Mutating a minibinder against a bacterial DUF2442 protein

The target is a bacterial DUF2442 domain-containing protein.

Target sequence: MNSSAEQVETPRAVSVTSSDDELTVQFSDGRTISVPLSWYPRLEHATSEERRDWELIAHGTGIHWPAVDEDISVDSLLRGLPSNESQASLRRWLAGRER

Starting minibinder sequence: QAIHNGRVVVLAEGEDAERDKFALIRASEREARERGEGERLRNDYETDDARGRATFAIAAEFAYLIPVIRATASPLDYDSEVVDGVLVARPRPR

Modelled complex:
């Protein structure tokens, strides 16, 4: 096979599950990655029902939770990066959620 | 505008750049689905170092699907401008 004919792409997320403590993502390359739920404060504040309501975006390179307006990139999961949401943004979201 | 023979790059900056980039991606994918182009839209995105900047690149033929580029698109909470050949989307002051 010609080595220049194929380029390895970042794996895509396939499915997402969560517990009270962890977020677990399965990828197209067969890996499964679990991260602490506390890395993503919006998901940590969410109910189990809200966390189950996820969808894939960007052809599986991102995951979106409509109920809490959270996005996580596959790249950030593979790099072990927690949420970088500002405290100001999080406070605004929390305030709107309580109304 | 930096659209020539390839791609339009949207650069989101600020403390919430990654969130802003995903919002643009979702809006573009929604418009693509509404126009029947969803399967053809290819998105790439990159974070441009210390997570203070994030990019969204799209093939130039699909640039009309990016709301901040369309002259008639509904406003997002972002301003946009072309800087050194790159279309930059910035959060509007709150």
């Amino acid at each position: 096979m010609n080595s220049s004919a194929e380029q390895v792409e970042t794996p895509r997320a396939v499915s997402v599950t969560s517990s009270d403590d962890e977020l677990t993502v399965q990828f197209s390359d067969g890996r499964t990655i679990s991260v602490p739920l506390s890395w993503y404060p919006r998901l940590e504040h969410a109910t189990s029902e809200e966390r189950r309501d996820w969808e894939l975006i960007a052809h599986g390179t991102g995951i979106h939770w409509p109920a809490v307006d959270e996005d996580i990139s596959v790249d950030s999961l593979l790099r072990g990066l927690p949420s970088n949401e500002s405290q100001a943004s999080l406070r605004r979201w929390l305030a709107g959620r309580e109304r | 505008q930096a659209i020539h023979n390839g791609r339009v790059v949207v650069l989101a900056e600020g403390e919430d750049a990654e969130r802003d980039k995903f919002a643009l991606i979702r809006a573009s994918e929604r418009e693509a689905r509404e126009r029947g182009e969803g399967e053809r839209l290819r998105n790439d995105y990159e974070t441009d170092d210390a997570r203070g900047r994030a990019t969204f690149a799209i093939a130039a033929e699909f640039a009309y699907l990016i709301p901040v580029i369309r002259a008639t698109a509904s406003p997002l909470d972002y301003d946009s401008e072309v800087v050194d050949g790159v279309l930059v989307a910035r959060p509007r002051p709150r």

The structures and binding effects described here may be plausible, but all are computed predictions rather than measurements.

What does D49R do to the starting design, our first template? The variant ranks worse. The binder's D49 sits in a loop with no steady hold on the target, and reversing its charge leaves the binder without a reliable placement. No lost contact at this position explains the result.

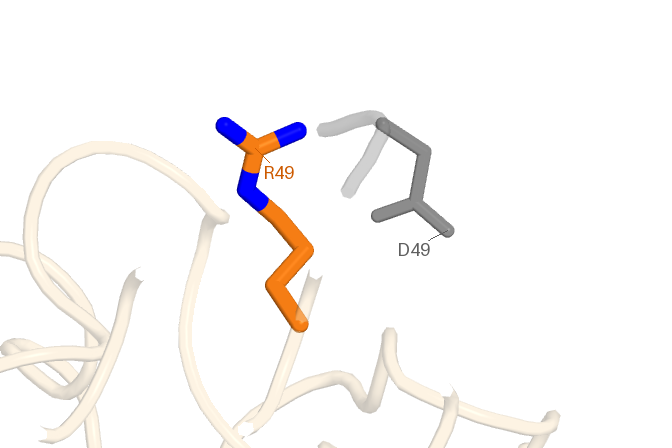
D49R is overlaid on the template's pose, with the old side chain gray and the new one orange; target residues, blue in close-ups, are too distant to appear. Only one of the repeated predictions is pictured each time, with dashes for its possible hydrogen bonds; the text goes by what most predictions agree on, which may be fewer bonds.

Can lysine stand in for arginine in the binder's first helix, as R26K? This variant ranks far lower. R26 rests against the target's I57 and H64, hydrogen-bonds to H64, and forms salt bridges with D69 and D71. Lysine keeps the charge, yet no convincing complex emerges, probably because its single amine cannot replace arginine's flat, multi-pronged guanidinium group.

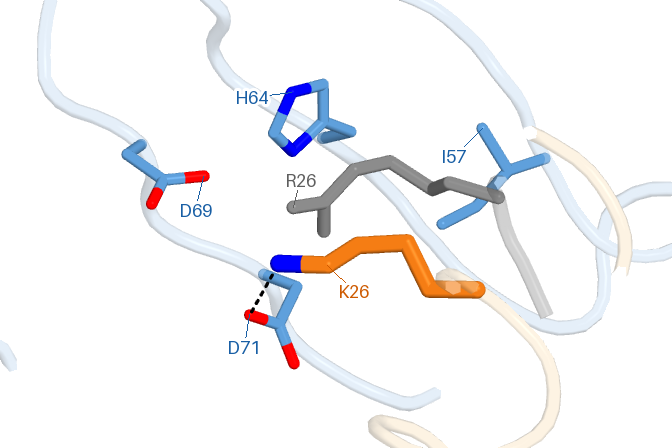
R26K is shown with target residues I57, H64, D69 and D71.

What about a neutral polar side chain there, with R26Q? It gives a poorer predicted binder, whose position on the target is uncertain. Glutamine can donate hydrogen bonds, but it is shorter and cannot form salt bridges with the target's aspartates.

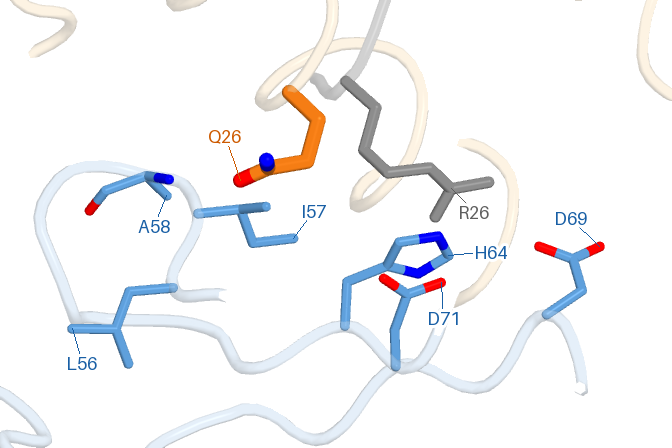
R26Q is overlaid on the template's pose, near the target's I57, H64, D69 and D71.

How does the charge reversal E61R fare? It ranks lower, so the template stays. The binder's E61 is a loop residue with no lasting target contact, which leaves it unclear why the arginine variant cannot be placed with confidence.

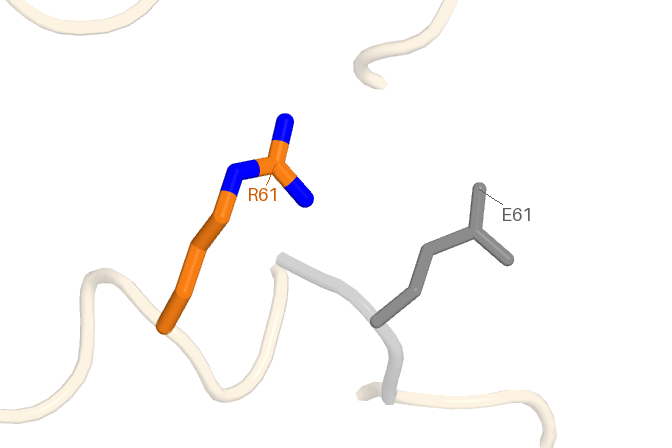
E61R is overlaid on the template's pose, with no target residue close enough to draw.

Does P75E, in the binder's second helix, make a difference? The modelled interface improves, and this variant becomes the template. Neither side chain touches the target consistently, but the binder's E18 gains a hydrogen bond to the target's N84, and its R94 no longer lies near the target's like-charged R92. The effect looks indirect, perhaps because glutamate suits a helix better than proline does.

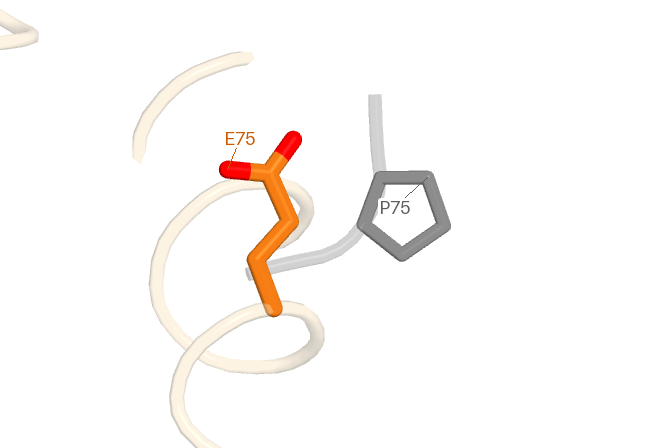
P75E is shown with the old binder laid onto the new pose and no target residue in range.

Can a ring serve in place of arginine, as in R26H? The variant ranks far worse and has no dependable binding pose. Histidine is short and mostly uncharged, so it presumably cannot link the target's H64, D69 and D71 as R26 does.

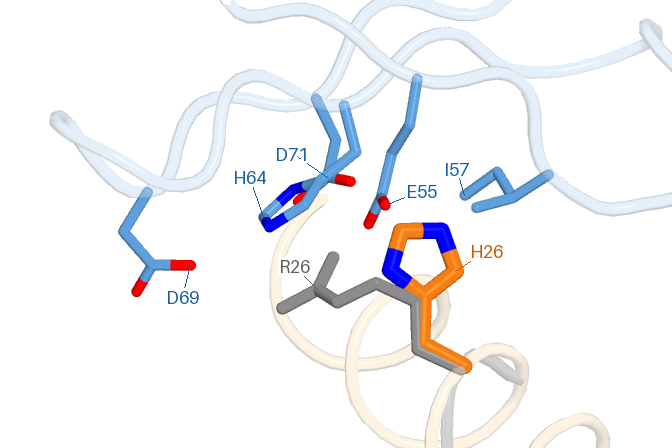
R26H is overlaid on the template's pose, beside the target's I57, H64, D69 and D71.

What happens when E15P puts proline in a binder loop? The ranking is about the same, and the template is kept. E15 leans on the target's S86, whereas proline only grazes N84 and S86. Elsewhere, the binder's F22 picks up contact with the target's G62. The glutamate's charge appears dispensable.

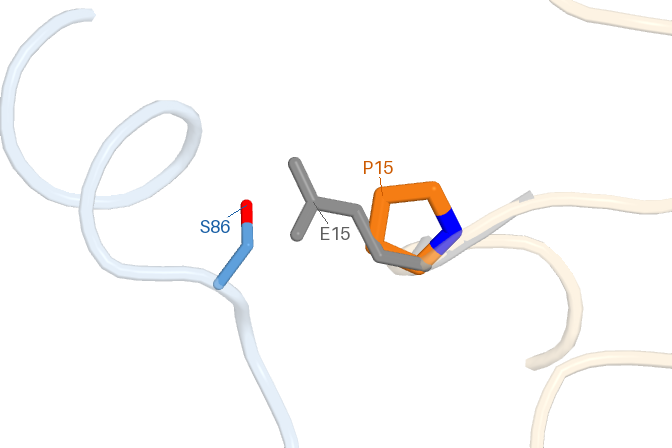
E15P is shown next to the target's S86.

And threonine at the same spot, E15T? This is a far poorer predicted binder. Where the template has E15 against the target's S86, the variant has no trustworthy pose at all. Since proline is tolerated, losing glutamate is an unlikely explanation; branched threonine may favor a different loop shape.

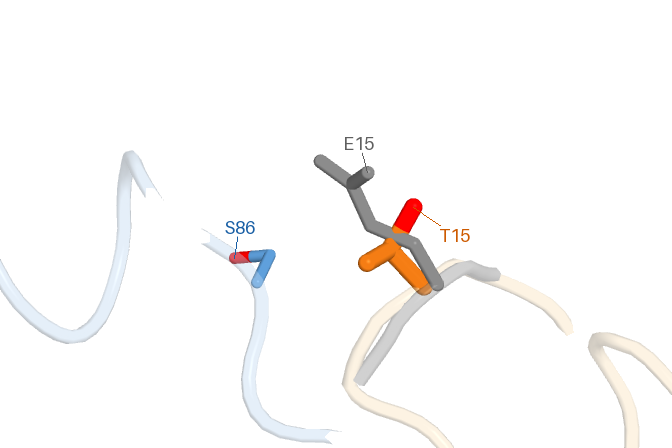
E15T is overlaid on the template's pose, next to the target's S86.

How does a hydrophobic replacement, R26I, compare? The modelled interface deteriorates sharply, and the binder's placement becomes uncertain. Isoleucine could in principle sit against the target's I57, but it offers none of arginine's polar bonds to H64, D69 and D71.

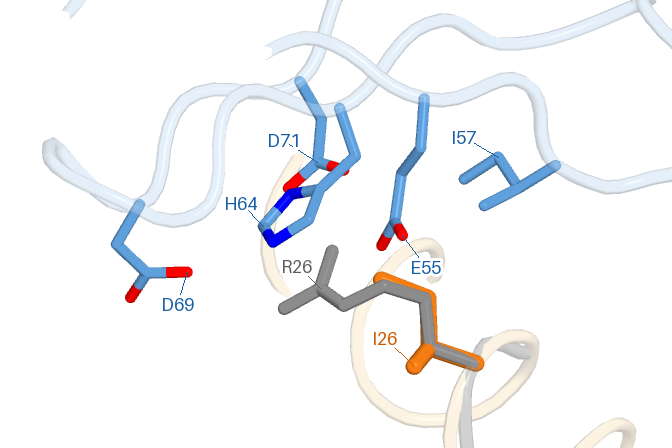
R26I is overlaid on the template's pose, among the target's I57, H64, D69 and D71.

What comes of the loop mutation H4L? It ranks lower. Neither residue holds a target contact. The binder's F22 and I25 gain packing against the target's G62 and A58, respectively, while its E18 loses the hydrogen bond to N84. These indirect shifts do not clearly explain the drop.

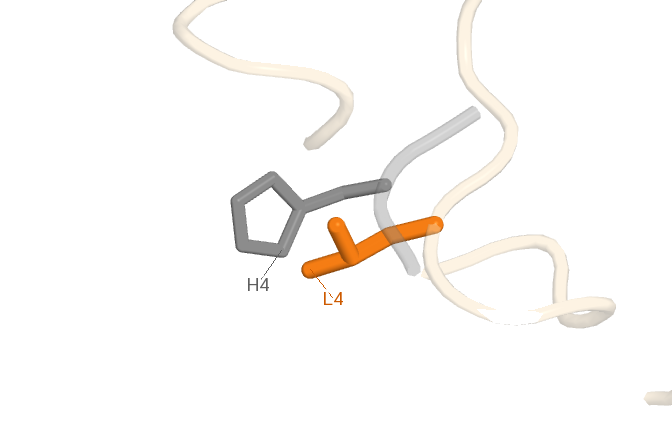
H4L is shown with no target residue near enough to draw.

What does proline do at another loop position, in D16P? The modelled interface deteriorates. The binder's D16 hydrogen-bonds to both the backbone and side chain of the target's S86, while proline makes no steady contact. The binder also loses E15's contact with S86 and E18's bond to N84, suggesting that the aspartate helps hold this stretch in place.

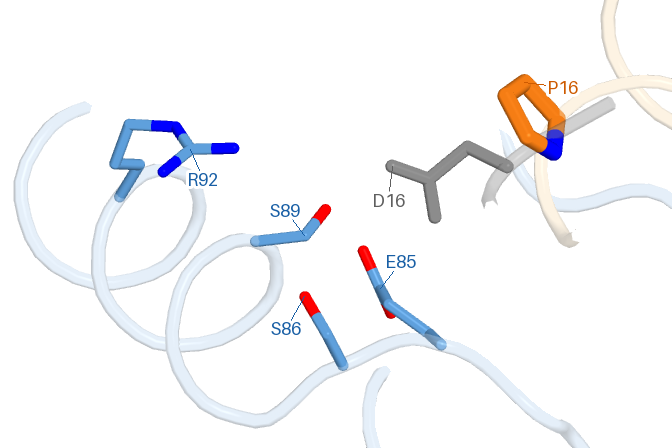
D16P is shown with the target's E85, S86, S89 and R92.

What if N43L swaps a polar loop residue for a hydrophobic one? The variant ranks far higher and becomes the template, carrying P75E+N43L. Asparagine only brushes the target's H59, and leucine only brushes A58. However, the binder's Y45 gains hydrogen bonds to the backbone and side chain of the target's T61, while E18 loses its bond to N84. Leucine may act mainly by seating the neighboring strand, which holds Y45.

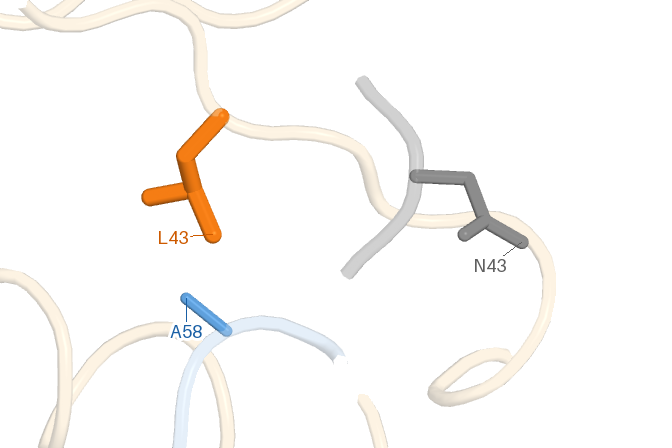
N43L is shown near the target's A58, with the old binder laid onto the new pose.

How does an aromatic side chain fare in E15F? It ranks worse. Despite its size, phenylalanine only skims the target's S86, where glutamate rests more firmly. A large nonpolar ring probably gains little beside this small polar residue.

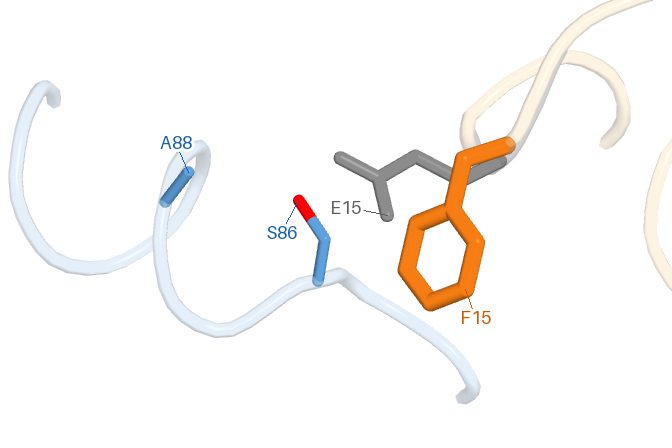
E15F is shown with the target's S86 and A88.

Does E29T, in the binder's first helix, change things? It makes a far poorer predicted binder. E29 lies against the target's A58 and hydrogen-bonds to its backbone, whereas threonine keeps only a faint contact. It is probably too short to reach that backbone.

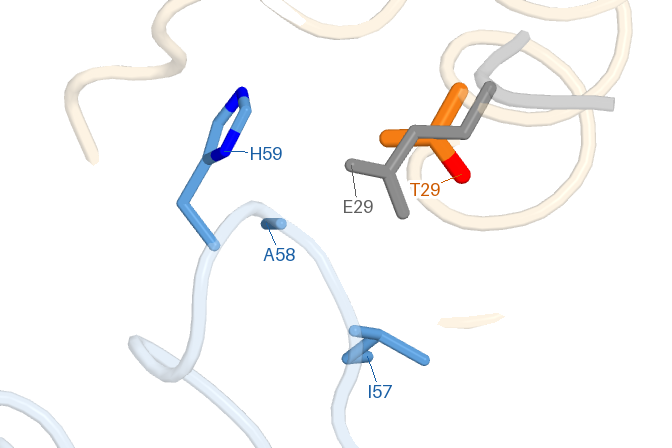
E29T is shown with the target's I57, A58 and H59.

What does D49R do on the P75E+N43L template? It ranks better and is carried forward. Here D49 just skirts the target's R79, L81 and N84. Arginine settles against L81 and N84 and hydrogen-bonds to the backbone of P82, plausibly thanks to its longer reach. The binder's E18 regains its bond to N84 and Y45 adds packing against T61, though E29 loses packing against A58. The same mutation ranks worse on the starting design, so the intervening mutations may have brought this loop within range.

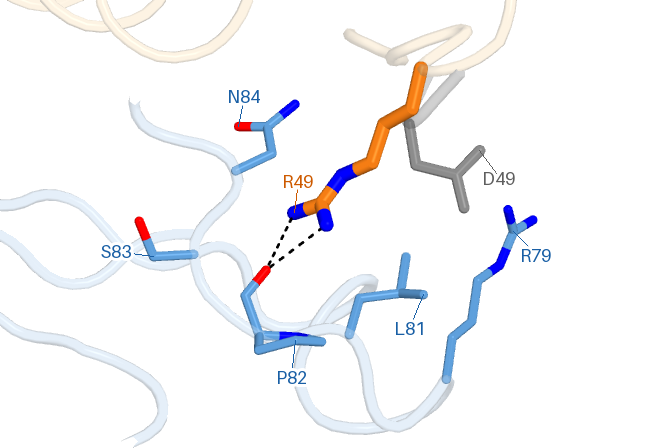
D49R is shown with the target's R79, L81, P82, S83 and N84.

Does a larger ring in the first helix, F22W, matter? The ranking hardly moves, and the template keeps phenylalanine. F22 nestles against the target's I57, D71 and S73. Tryptophan retains these contacts and extends to A58 and G62, so there seems to be room, but no clear reward for filling it.

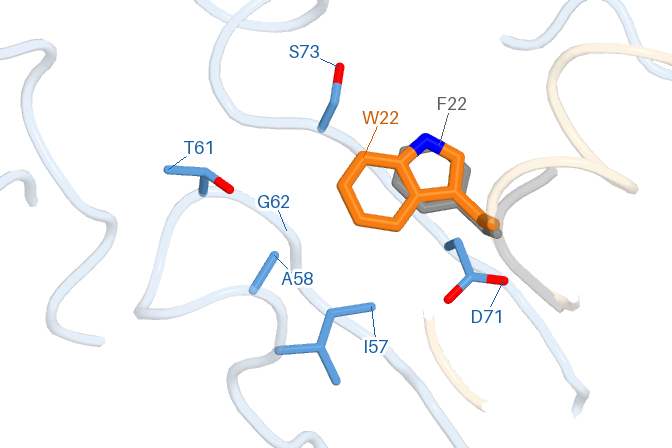
F22W is shown with the target's I57, A58, G62, D71 and S73.

How does E15P fare on this template? Again it ranks about level and is not kept. As before, glutamate's contact with the target's S86 gives way to a light touch on N84 and S86, suggesting that the loop accommodates proline in both backgrounds.

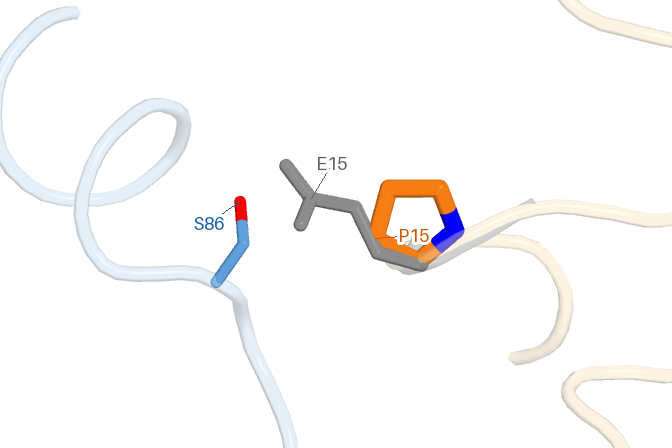
E15P is shown beside the target's S86.

The best design overall is P75E+N43L+D49R, a far better predicted binder than the start, with a confidently modelled interface.

Final sequence: QAIHNGRVVVLAEGEDAERDKFALIRASEREARERGEGERLRLDYETDRARGRATFAIAAEFAYLIPVIRATASELDYDSEVVDGVLVARPRPR

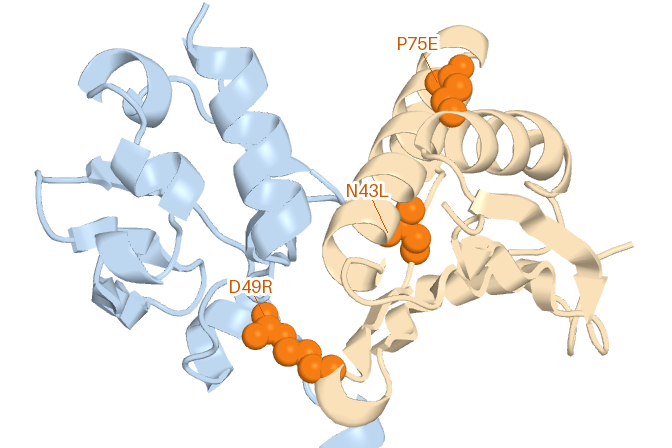
The final complex has the target in pale blue and the binder in pale orange, with the side chains from P75E+N43L+D49R as orange spheres.

So what does this target want from a binder? The predictions most consistently favor arginine at binder position 26, where it combines packing, hydrogen bonding and charge against the target's I57, H64, D69 and D71. Lysine, glutamine, histidine and isoleucine all fall short. On the same helix, they favor a long hydrogen-bond acceptor, glutamate, at 29 for the backbone of the target's A58, and accept either phenylalanine or tryptophan at 22. The binder's R19 forms salt bridges with the target's E70 and E85, and its L41 and R42 hydrogen-bond to the target's H59, though no variant tests these positions.

Around that center, the predictions favor aspartate at 16 to bond with the target's S86, and leucine at 43 beside the target's A58, with the binder's Y45 bonding to T61. Glutamate is preferred to proline at 75, away from the interface. Arginine at 49 suits the target's loop from L81 to N84, but its benefit appears only in the design already carrying P75E+N43L.

They disfavor replacing R26, shortening E29 to threonine, and putting proline at 16 or threonine or phenylalanine at 15. H4L and E61R are also best avoided, a reminder that a position without target contacts can still affect predicted binding.